Target: STAS/SEC14 domain-containing protein from Pseudomonadota

Target sequence: MAHSSIWETDGLYRKFSGDISGYEILQSNIELQGDARFKNIEYVINDFTDVTSHSVEVVHTEAYASTDQIVSHTKHRLKIALVVPQVEMLALAENYCELMKGQLFECDIFRSLEQARSWLER

Starting minibinder sequence: GKFSPEKLFEKAKEFLEELENSDLEDDEKIELLIKSKQVFAKKFLDLIEELEEDDSPPEDAEEAFRLFKELMESYRRLLKKFLENKKRKRRRRR

Here is the predicted structure of the unmutated complex.
């Protein structure tokens, strides 16, 4: 279970690697939502490029979406980029983004970090 | 473990009901709601960690996540109500 967080000028870059769980992602999300800097960022990049295995399921993506939707009412705009090169994780990423459609936070999926940063214009 | 899933979620639902029925201003209710979400989410994460450490059946964690989602839906519904009340009161005072 491993991830790292790098706070950038206007955003947060989170990189997940190795074996990840639905628990780890929710924990990271709750920590972010309690961080004073969260109010000021305009984007989050969730980079799954180096993930080798996972136990994430739809029930976890529903939890992520639900908690994100709550904070979106007290946080101005956020773009959430999911960098997901692995085909086997794509369905879960699509499920999360589908739950976020029409919500205050904007979400999209990219094959590479370069594509995500192009979308964010960062 | 330290928390039963039913008691944890029951206490959170009781808090939401008390907050909804309280005399607090809508801004204060919203602040407490968001703070409560953080407190409860951390306790929920402790519950999940405990289930995993005890090698509990996978369906126990799945059910806990389902209950967590349901509770977050209640949080969202109440937040929407407080935001609408605040907006309505502001328009009446104009």

All structures and effects described here are unverified predictions from a structural model, not measurements.

## Step 1: Arg76Lys

Arg76Lys, in the binder's third helix, had no predicted effect on binding. Arginine had hydrogen-bonded to the target's Gln69 and rested against both that residue and Ile70. Lysine kept these contacts and also reached the target's Ser66, so one long, positive side chain seemed to substitute for the other. The starting design remained the parent sequence, the best so far and the basis for the next edit.

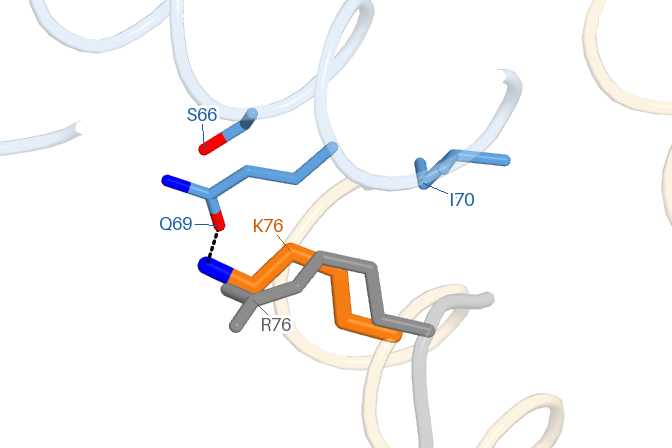
Arg76Lys beside the target's Ser66, Gln69 and Ile70, with the old side chain in gray, the new one in orange and target residues in blue. Each close-up shows one of several predicted models, with close polar atoms joined by dashes; the text follows the consensus of the predictions, so the two can differ.

## Step 2: Glu49Lys

Glu49Lys, in the second helix, left the design a stronger predicted binder. Both side chains only grazed the target's Tyr23, and elsewhere the binder's Lys69 lost its salt bridge to the target's Glu62. These contacts did not explain the gain, though removing a negative charge near the target's acidic residues may have helped. The edit was carried forward into the parent sequence.

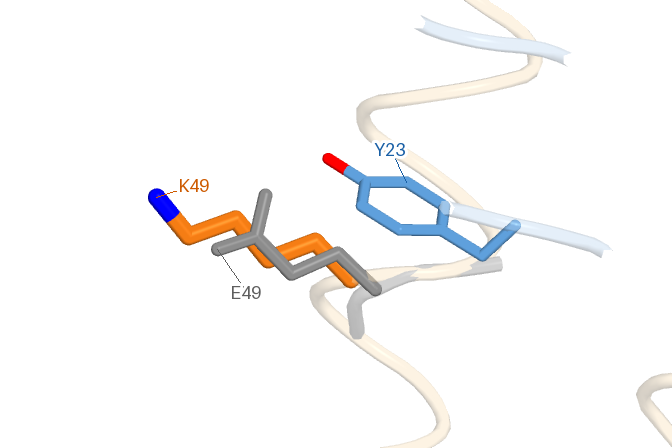
Glu49Lys near the target's Tyr23.

## Step 3: Gln38His

The modelled interface after Gln38His, in the second helix, was much less stable. Histidine preserved glutamine's hydrogen bond to the backbone of the target's Ile30, but leaned on Ile30 and Gly34 instead of Gln33.

The binder's Lys69 regained its salt bridge, while its Phe44, Phe68 and Met72 lost contact with the target's Leu26, Ala63 and Ser66, respectively. The rigid ring may have nudged the helices away from their close fit. The edit was dropped.

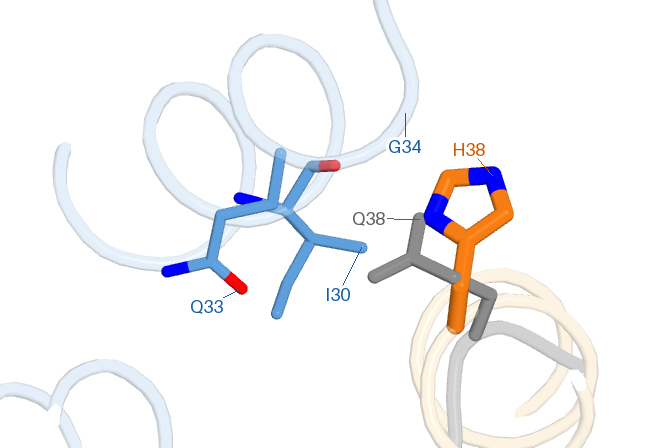
Gln38His among the target's Ile30, Gln33 and Gly34.

## Step 4: Phe65Lys

Our calculations indicated that Phe65Lys strongly disfavored complex formation with the target. From the third helix, phenylalanine had fitted against the target's Leu26, Val59, His60 and Ala63. With lysine, the binder could not be placed reliably, so there were no dependable new contacts to compare. A flexible, charged chain was probably a poor replacement for a flat ring on this largely nonpolar patch. Phe65 was retained.

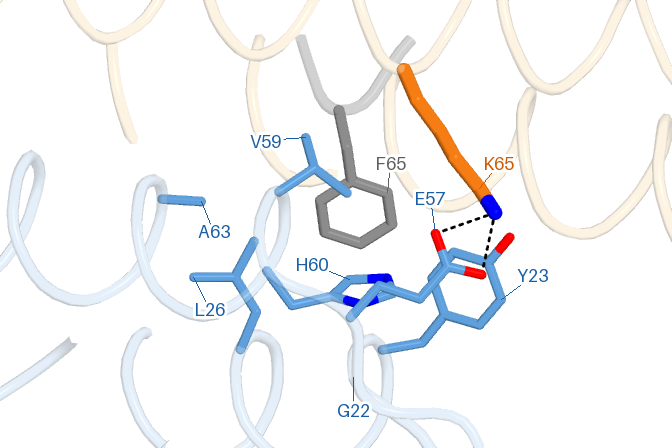
Phe65Lys with the target's Leu26, Val59, His60, Ala63 and nearby residues.

## Step 5: Arg66Glu

When Arg66Glu was introduced into the third helix, the predicted complex was far weaker. Arginine had only brushed the target's Val59, and glutamate made no consistent contact.

The binder's Phe44 and Phe65 came away from the target's Leu26, and the target's Tyr23 exchanged its contact with the binder's Leu45 for contacts with Glu52 and Phe65. The loss may have reflected this rearranged packing, although the slight contact at position 66 did not explain why it happened. The parent sequence was unchanged.

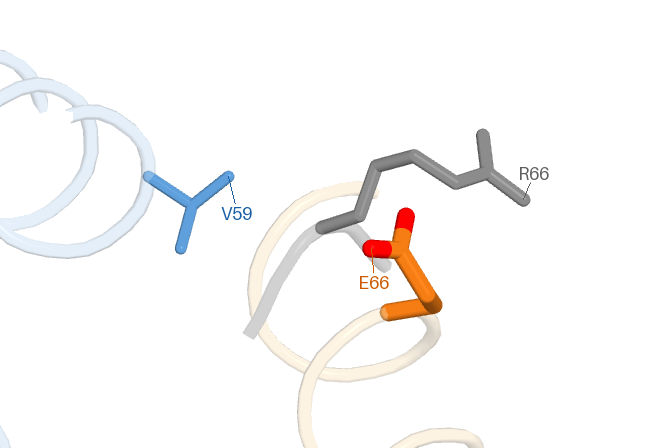
Arg66Glu near the target's Val59.

## Step 6: Met72Phe

Scoring Met72Phe suggested much poorer binding to the target. In the middle of the third helix's binding face, both residues lay against the target's Ser66, Thr67 and Ile70. The binder's Lys80 lost contact with the target's His73, and the Lys69 salt bridge returned.

The unchanged neighbors offered little explanation, but flexible methionine may have followed the target's helical surface better than a broad ring could. Met72 stayed.

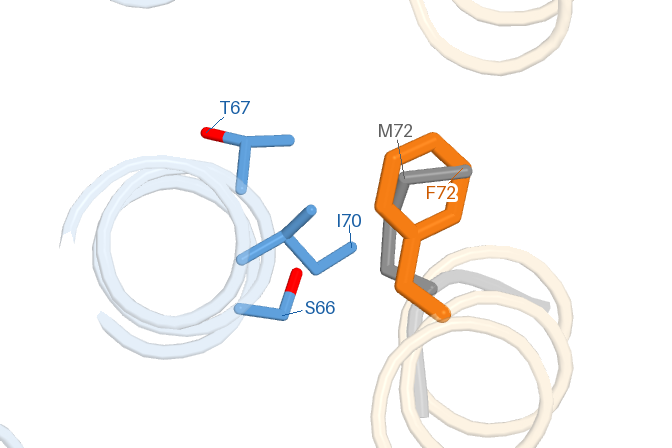
Met72Phe against the target's Ser66, Thr67 and Ile70.

## Step 7: Lys37Tyr

Lys37Tyr, in the second helix, greatly weakened predicted binding. Lysine had hydrogen-bonded to the target's Gln33 while lying along Ile70. Tyrosine touched Ile70 and Thr67 but lacked that bond.

The binder's neighboring Gln38 also lost its hydrogen bond to the target's Ile30 backbone and its contact with Gln33, and the binder's Phe68 left Ala63. The binder's Lys69 gained contact with the target's Val59 and a salt bridge to Glu62. Losing the hydrogen bonds from positions 37 and 38 together plausibly outweighed these additions. The edit was not kept.

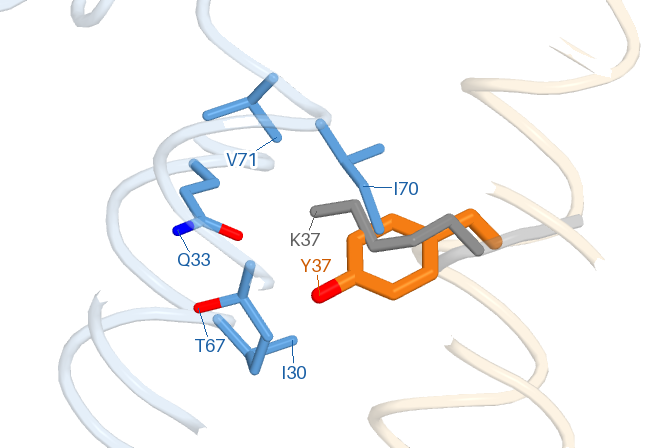
Lys37Tyr with the target's Ile30, Gln33, Thr67, Ile70 and Val71.

## Step 8: Ala41Val

Ala41Val, also in the second helix, left the design a much weaker binder in the model. Alanine had sat against the target's Ile30, and valine reached Leu26 as well. However, the binder's Leu45 lost Ile30, and its Phe65 and Phe68 both lost Leu26.

The binder's Lys69 recovered its salt bridge and Arg76 met the target's Ile70, without making up the difference. The branched side chain probably acted as a wedge, holding larger hydrophobic neighbors off the target. Ala41 was retained.

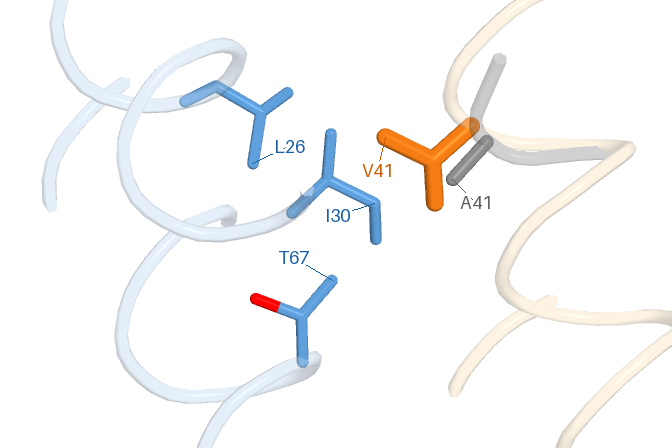
Ala41Val beside the target's Leu26, Ile30 and Thr67.

## Step 9: Arg76Gln

The modelled interface after Arg76Gln was about as stable as before. Glutamine maintained the hydrogen bond to the target's Gln69, though it no longer lay along that residue as arginine had. A positive charge therefore seemed unnecessary at this point on the third helix. The parent sequence kept Arg76.

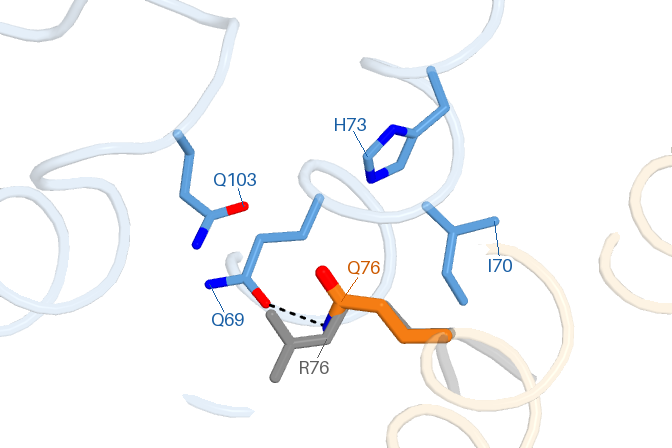
Arg76Gln near the target's Gln69, Ile70, His73 and Gln103.

## Step 10: Phe65Asn

Our calculations indicated that Phe65Asn heavily disfavored complex formation. As with lysine at this position, the model settled on no trustworthy binding arrangement. Small, polar asparagine presumably could not cover the surface formed by the target's Leu26, Val59, His60 and Ala63, which suggested that the earlier loss involved the missing ring and not only the added charge. The edit was discarded.

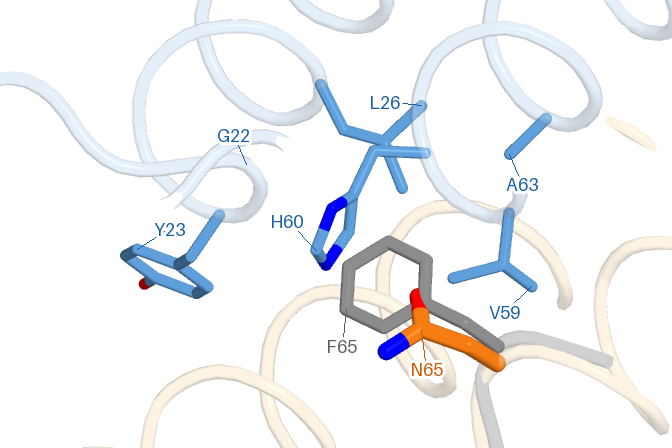
Phe65Asn, with the variant laid onto the parent sequence's pose, beside the target's Leu26, Val59, His60 and Ala63.

## Step 11: Lys69Asn

When Lys69Asn was introduced into the third helix, the predicted complex was tighter. In the parent sequence, lysine had simply rested against the target's Glu62. Asparagine hydrogen-bonded to Glu62 and to the backbone of the target's Val59 and Ala63, and nestled against Glu62 and Ala63. Its short amide, able to both donate and accept hydrogen bonds, likely suited this close approach to the target's helix.

Elsewhere, the binder's Arg76 gained contact with the target's Ile70, Lys80 lost His73, and the binder's Glu62 came near the similarly charged Glu57 of the target. The edit joined Glu49Lys in the parent sequence.

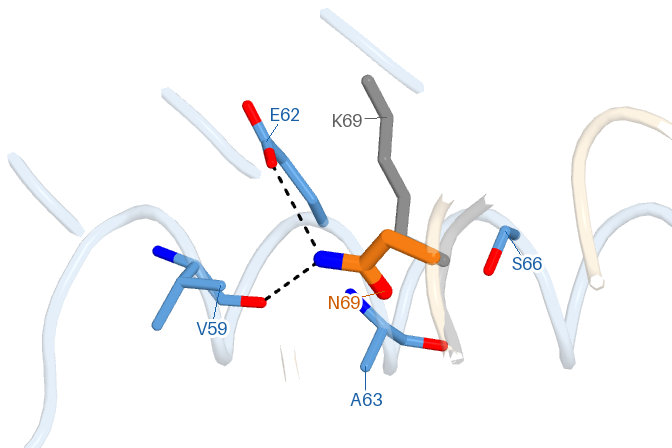
Lys69Asn against the target's Val59, Glu62, Ala63 and Ser66.

## Step 12: Phe65Tyr

Scoring Phe65Tyr suggested essentially unchanged binding. Tyrosine stayed against the target's Val59 and His60, gave up Leu26 and Ala63, and hydrogen-bonded to the backbone of the target's Tyr23.

The binder's Ile34 and Lys42 gained contacts with the target's Ile70 and Ile30, respectively. Its Phe44 lost Leu26, Asn69 lost the bond to Glu62, and Arg76 no longer lay along Gln69. Set against the lysine and asparagine results, this pointed to an aromatic ring as the important feature at position 65. The parent sequence kept phenylalanine.

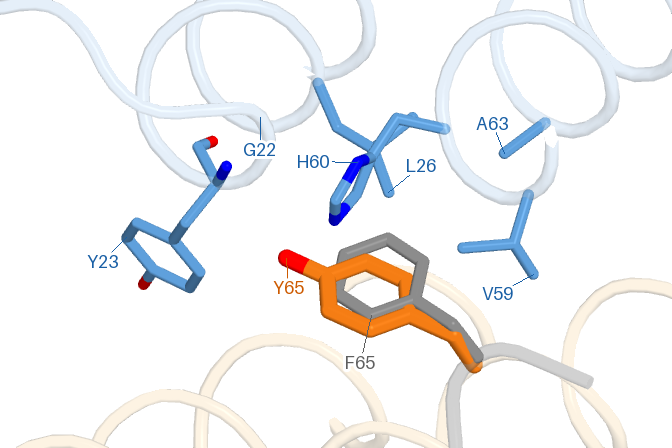
Phe65Tyr with the target's Tyr23, Leu26, Val59, His60 and Ala63.

## Step 13: Arg76Asp

Arg76Asp had no appreciable effect on predicted binding. The shorter aspartate gave up arginine's contacts with the target's Gln69 and Ile70 and hydrogen-bonded to His73 instead. The binder's Lys80 also touched His73, while Asn69 lost its bond to the target's Glu62.

Position 76 had now tolerated positive, neutral and negative side chains, perhaps because each found a polar partner. The edit was not carried forward.

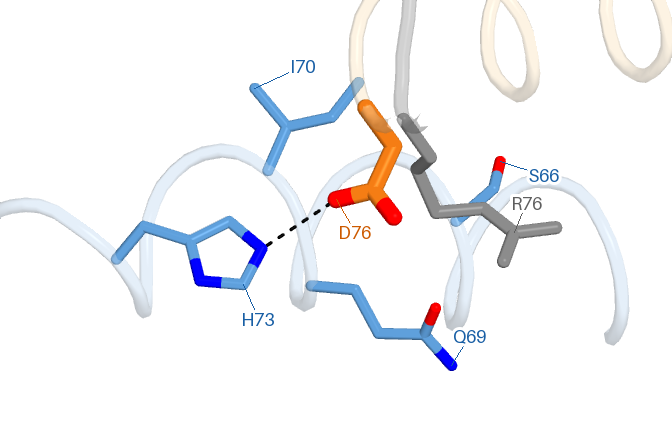
Arg76Asp near the target's Ser66, Gln69, Ile70 and His73.

## Step 14: Lys37Tyr

Lys37Tyr, now made on the parent sequence containing Asn69, left the design an equally good predicted binder. This time tyrosine preserved lysine's hydrogen bond to the target's Gln33 while resting against Gln33, Thr67 and Ile70. The binder's Gln38 again lost its contacts with the target's Ile30 backbone and Gln33, and Phe68 lost Leu26.

The surviving bond to Gln33, or the extra anchoring from Asn69, may explain the contrast with step 7. Lys37 stayed in the parent sequence.

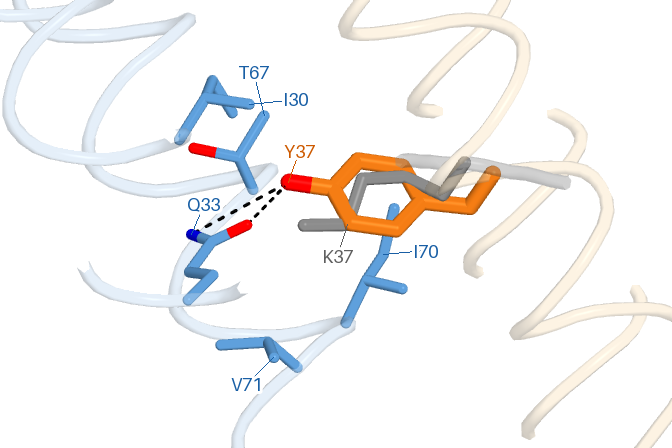
Lys37Tyr in the Asn69 design, with the target's Ile30, Gln33, Thr67, Ile70 and Val71.

## Step 15: Glu62Arg

The modelled interface after Glu62Arg, in the binder's third helix, was about as stable as before. Glutamate had sat near the negative Glu57 on a target loop, and arginine turned that pairing into a salt bridge. Water may have screened these charges enough that neither repulsion nor attraction mattered much. The edit was not adopted.

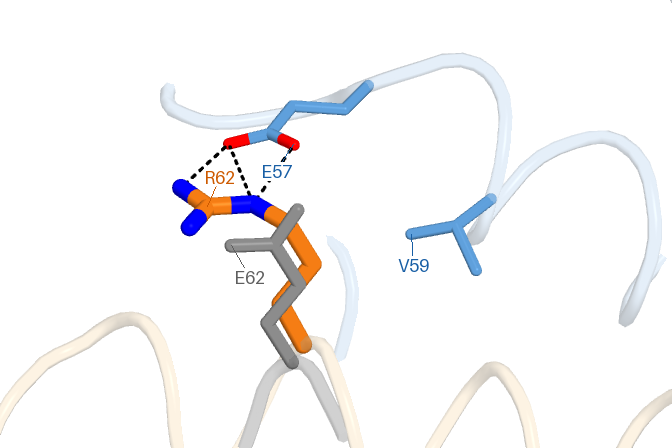
Glu62Arg near the target's Glu57 and Val59.

## Step 16: Lys49Met

Our calculations indicated that Lys49Met was neutral toward complex formation. Lysine had only skimmed the target's Tyr23, whereas methionine settled against Tyr23 and Glu24.

The binder's Lys37 gained a hydrogen bond to the target's Thr67 backbone, Asp46 gained one to Gln27, and Glu52 touched Tyr23. Meanwhile, the binder's Phe44 lost Leu26, Leu45 lost Tyr23, and Glu62 moved away from the target's Glu57.

Since uncharged methionine did as well as lysine, the gain in step 2 may have come from removing glutamate more than from adding a positive charge. Lys49 was retained.

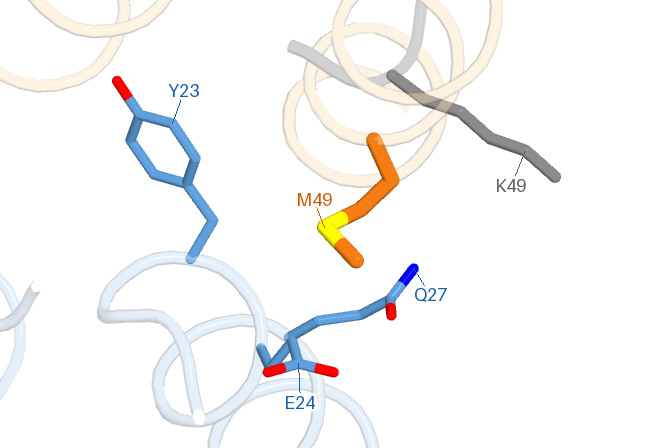
Lys49Met beside the target's Tyr23, Glu24 and Gln27.

## Step 17: Arg66Asp

When Arg66Asp was introduced, the predicted complex was essentially no different. Like arginine, aspartate made only glancing contact with the target's Val59. Negative charge alone therefore could not account for the large loss with glutamate in step 5. Side-chain length or the nearby Lys69Asn edit might have made the difference, but these steps did not separate the two. The parent sequence kept Arg66.

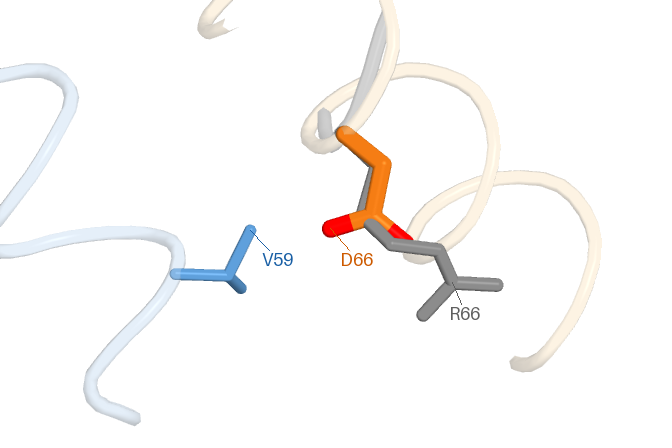
Arg66Asp near the target's Val59.

## The resulting design

The best design carried Glu49Lys and Lys69Asn. It was predicted to bind better than the starting design, and its interface was modelled with confidence.

Final sequence: GKFSPEKLFEKAKEFLEELENSDLEDDEKIELLIKSKQVFAKKFLDLIKELEEDDSPPEDAEEAFRLFNELMESYRRLLKKFLENKKRKRRRRR

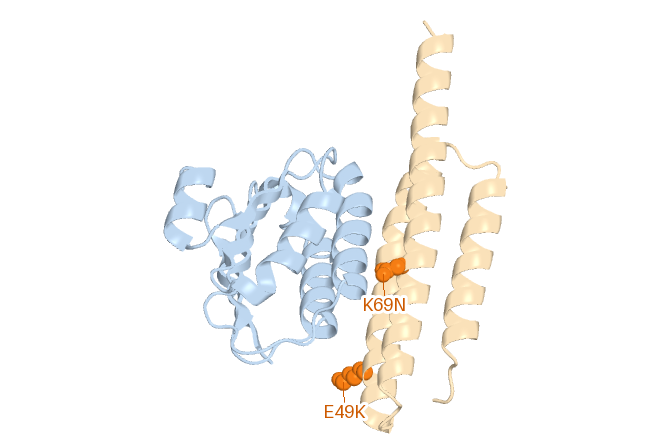
The whole final complex, with the target in pale blue, the binder in pale orange and the side chains that differ from the start as orange spheres.

## What the predictions favored

The predictions favored a close hydrophobic fit between the binder's second and third helices and the target's helical surface around Leu26, Ile30, Ala63 and Ile70. The binder did best with an aromatic ring at position 65, small alanine at 41 and flexible methionine at 72. Its Ile34, Phe44, Leu45, Ile48, Phe68, Tyr75, Leu79 and Leu83 supplied further packing, but were never edited.

Among the binder's polar positions, the model preferred asparagine at 69, within hydrogen-bonding reach of the target's backbone, and glutamine over histidine at 38. Lysine at 37 was the more dependable partner for the target's Gln33, as tyrosine was tolerated in only one of two backgrounds. Position 49 favored lysine or, apparently equally, methionine over glutamate. Position 76 accepted varied polar residues, and position 62 accepted either charge.

The predictions argued against extra bulk at 41, a rigid ring at 72 and loss of the ring at 65. Glutamate at 66 was also costly in the one background tried, although aspartate was later tolerated. Added contacts, even salt bridges, were no assurance of better predicted binding, especially when the surrounding hydrophobic packing loosened.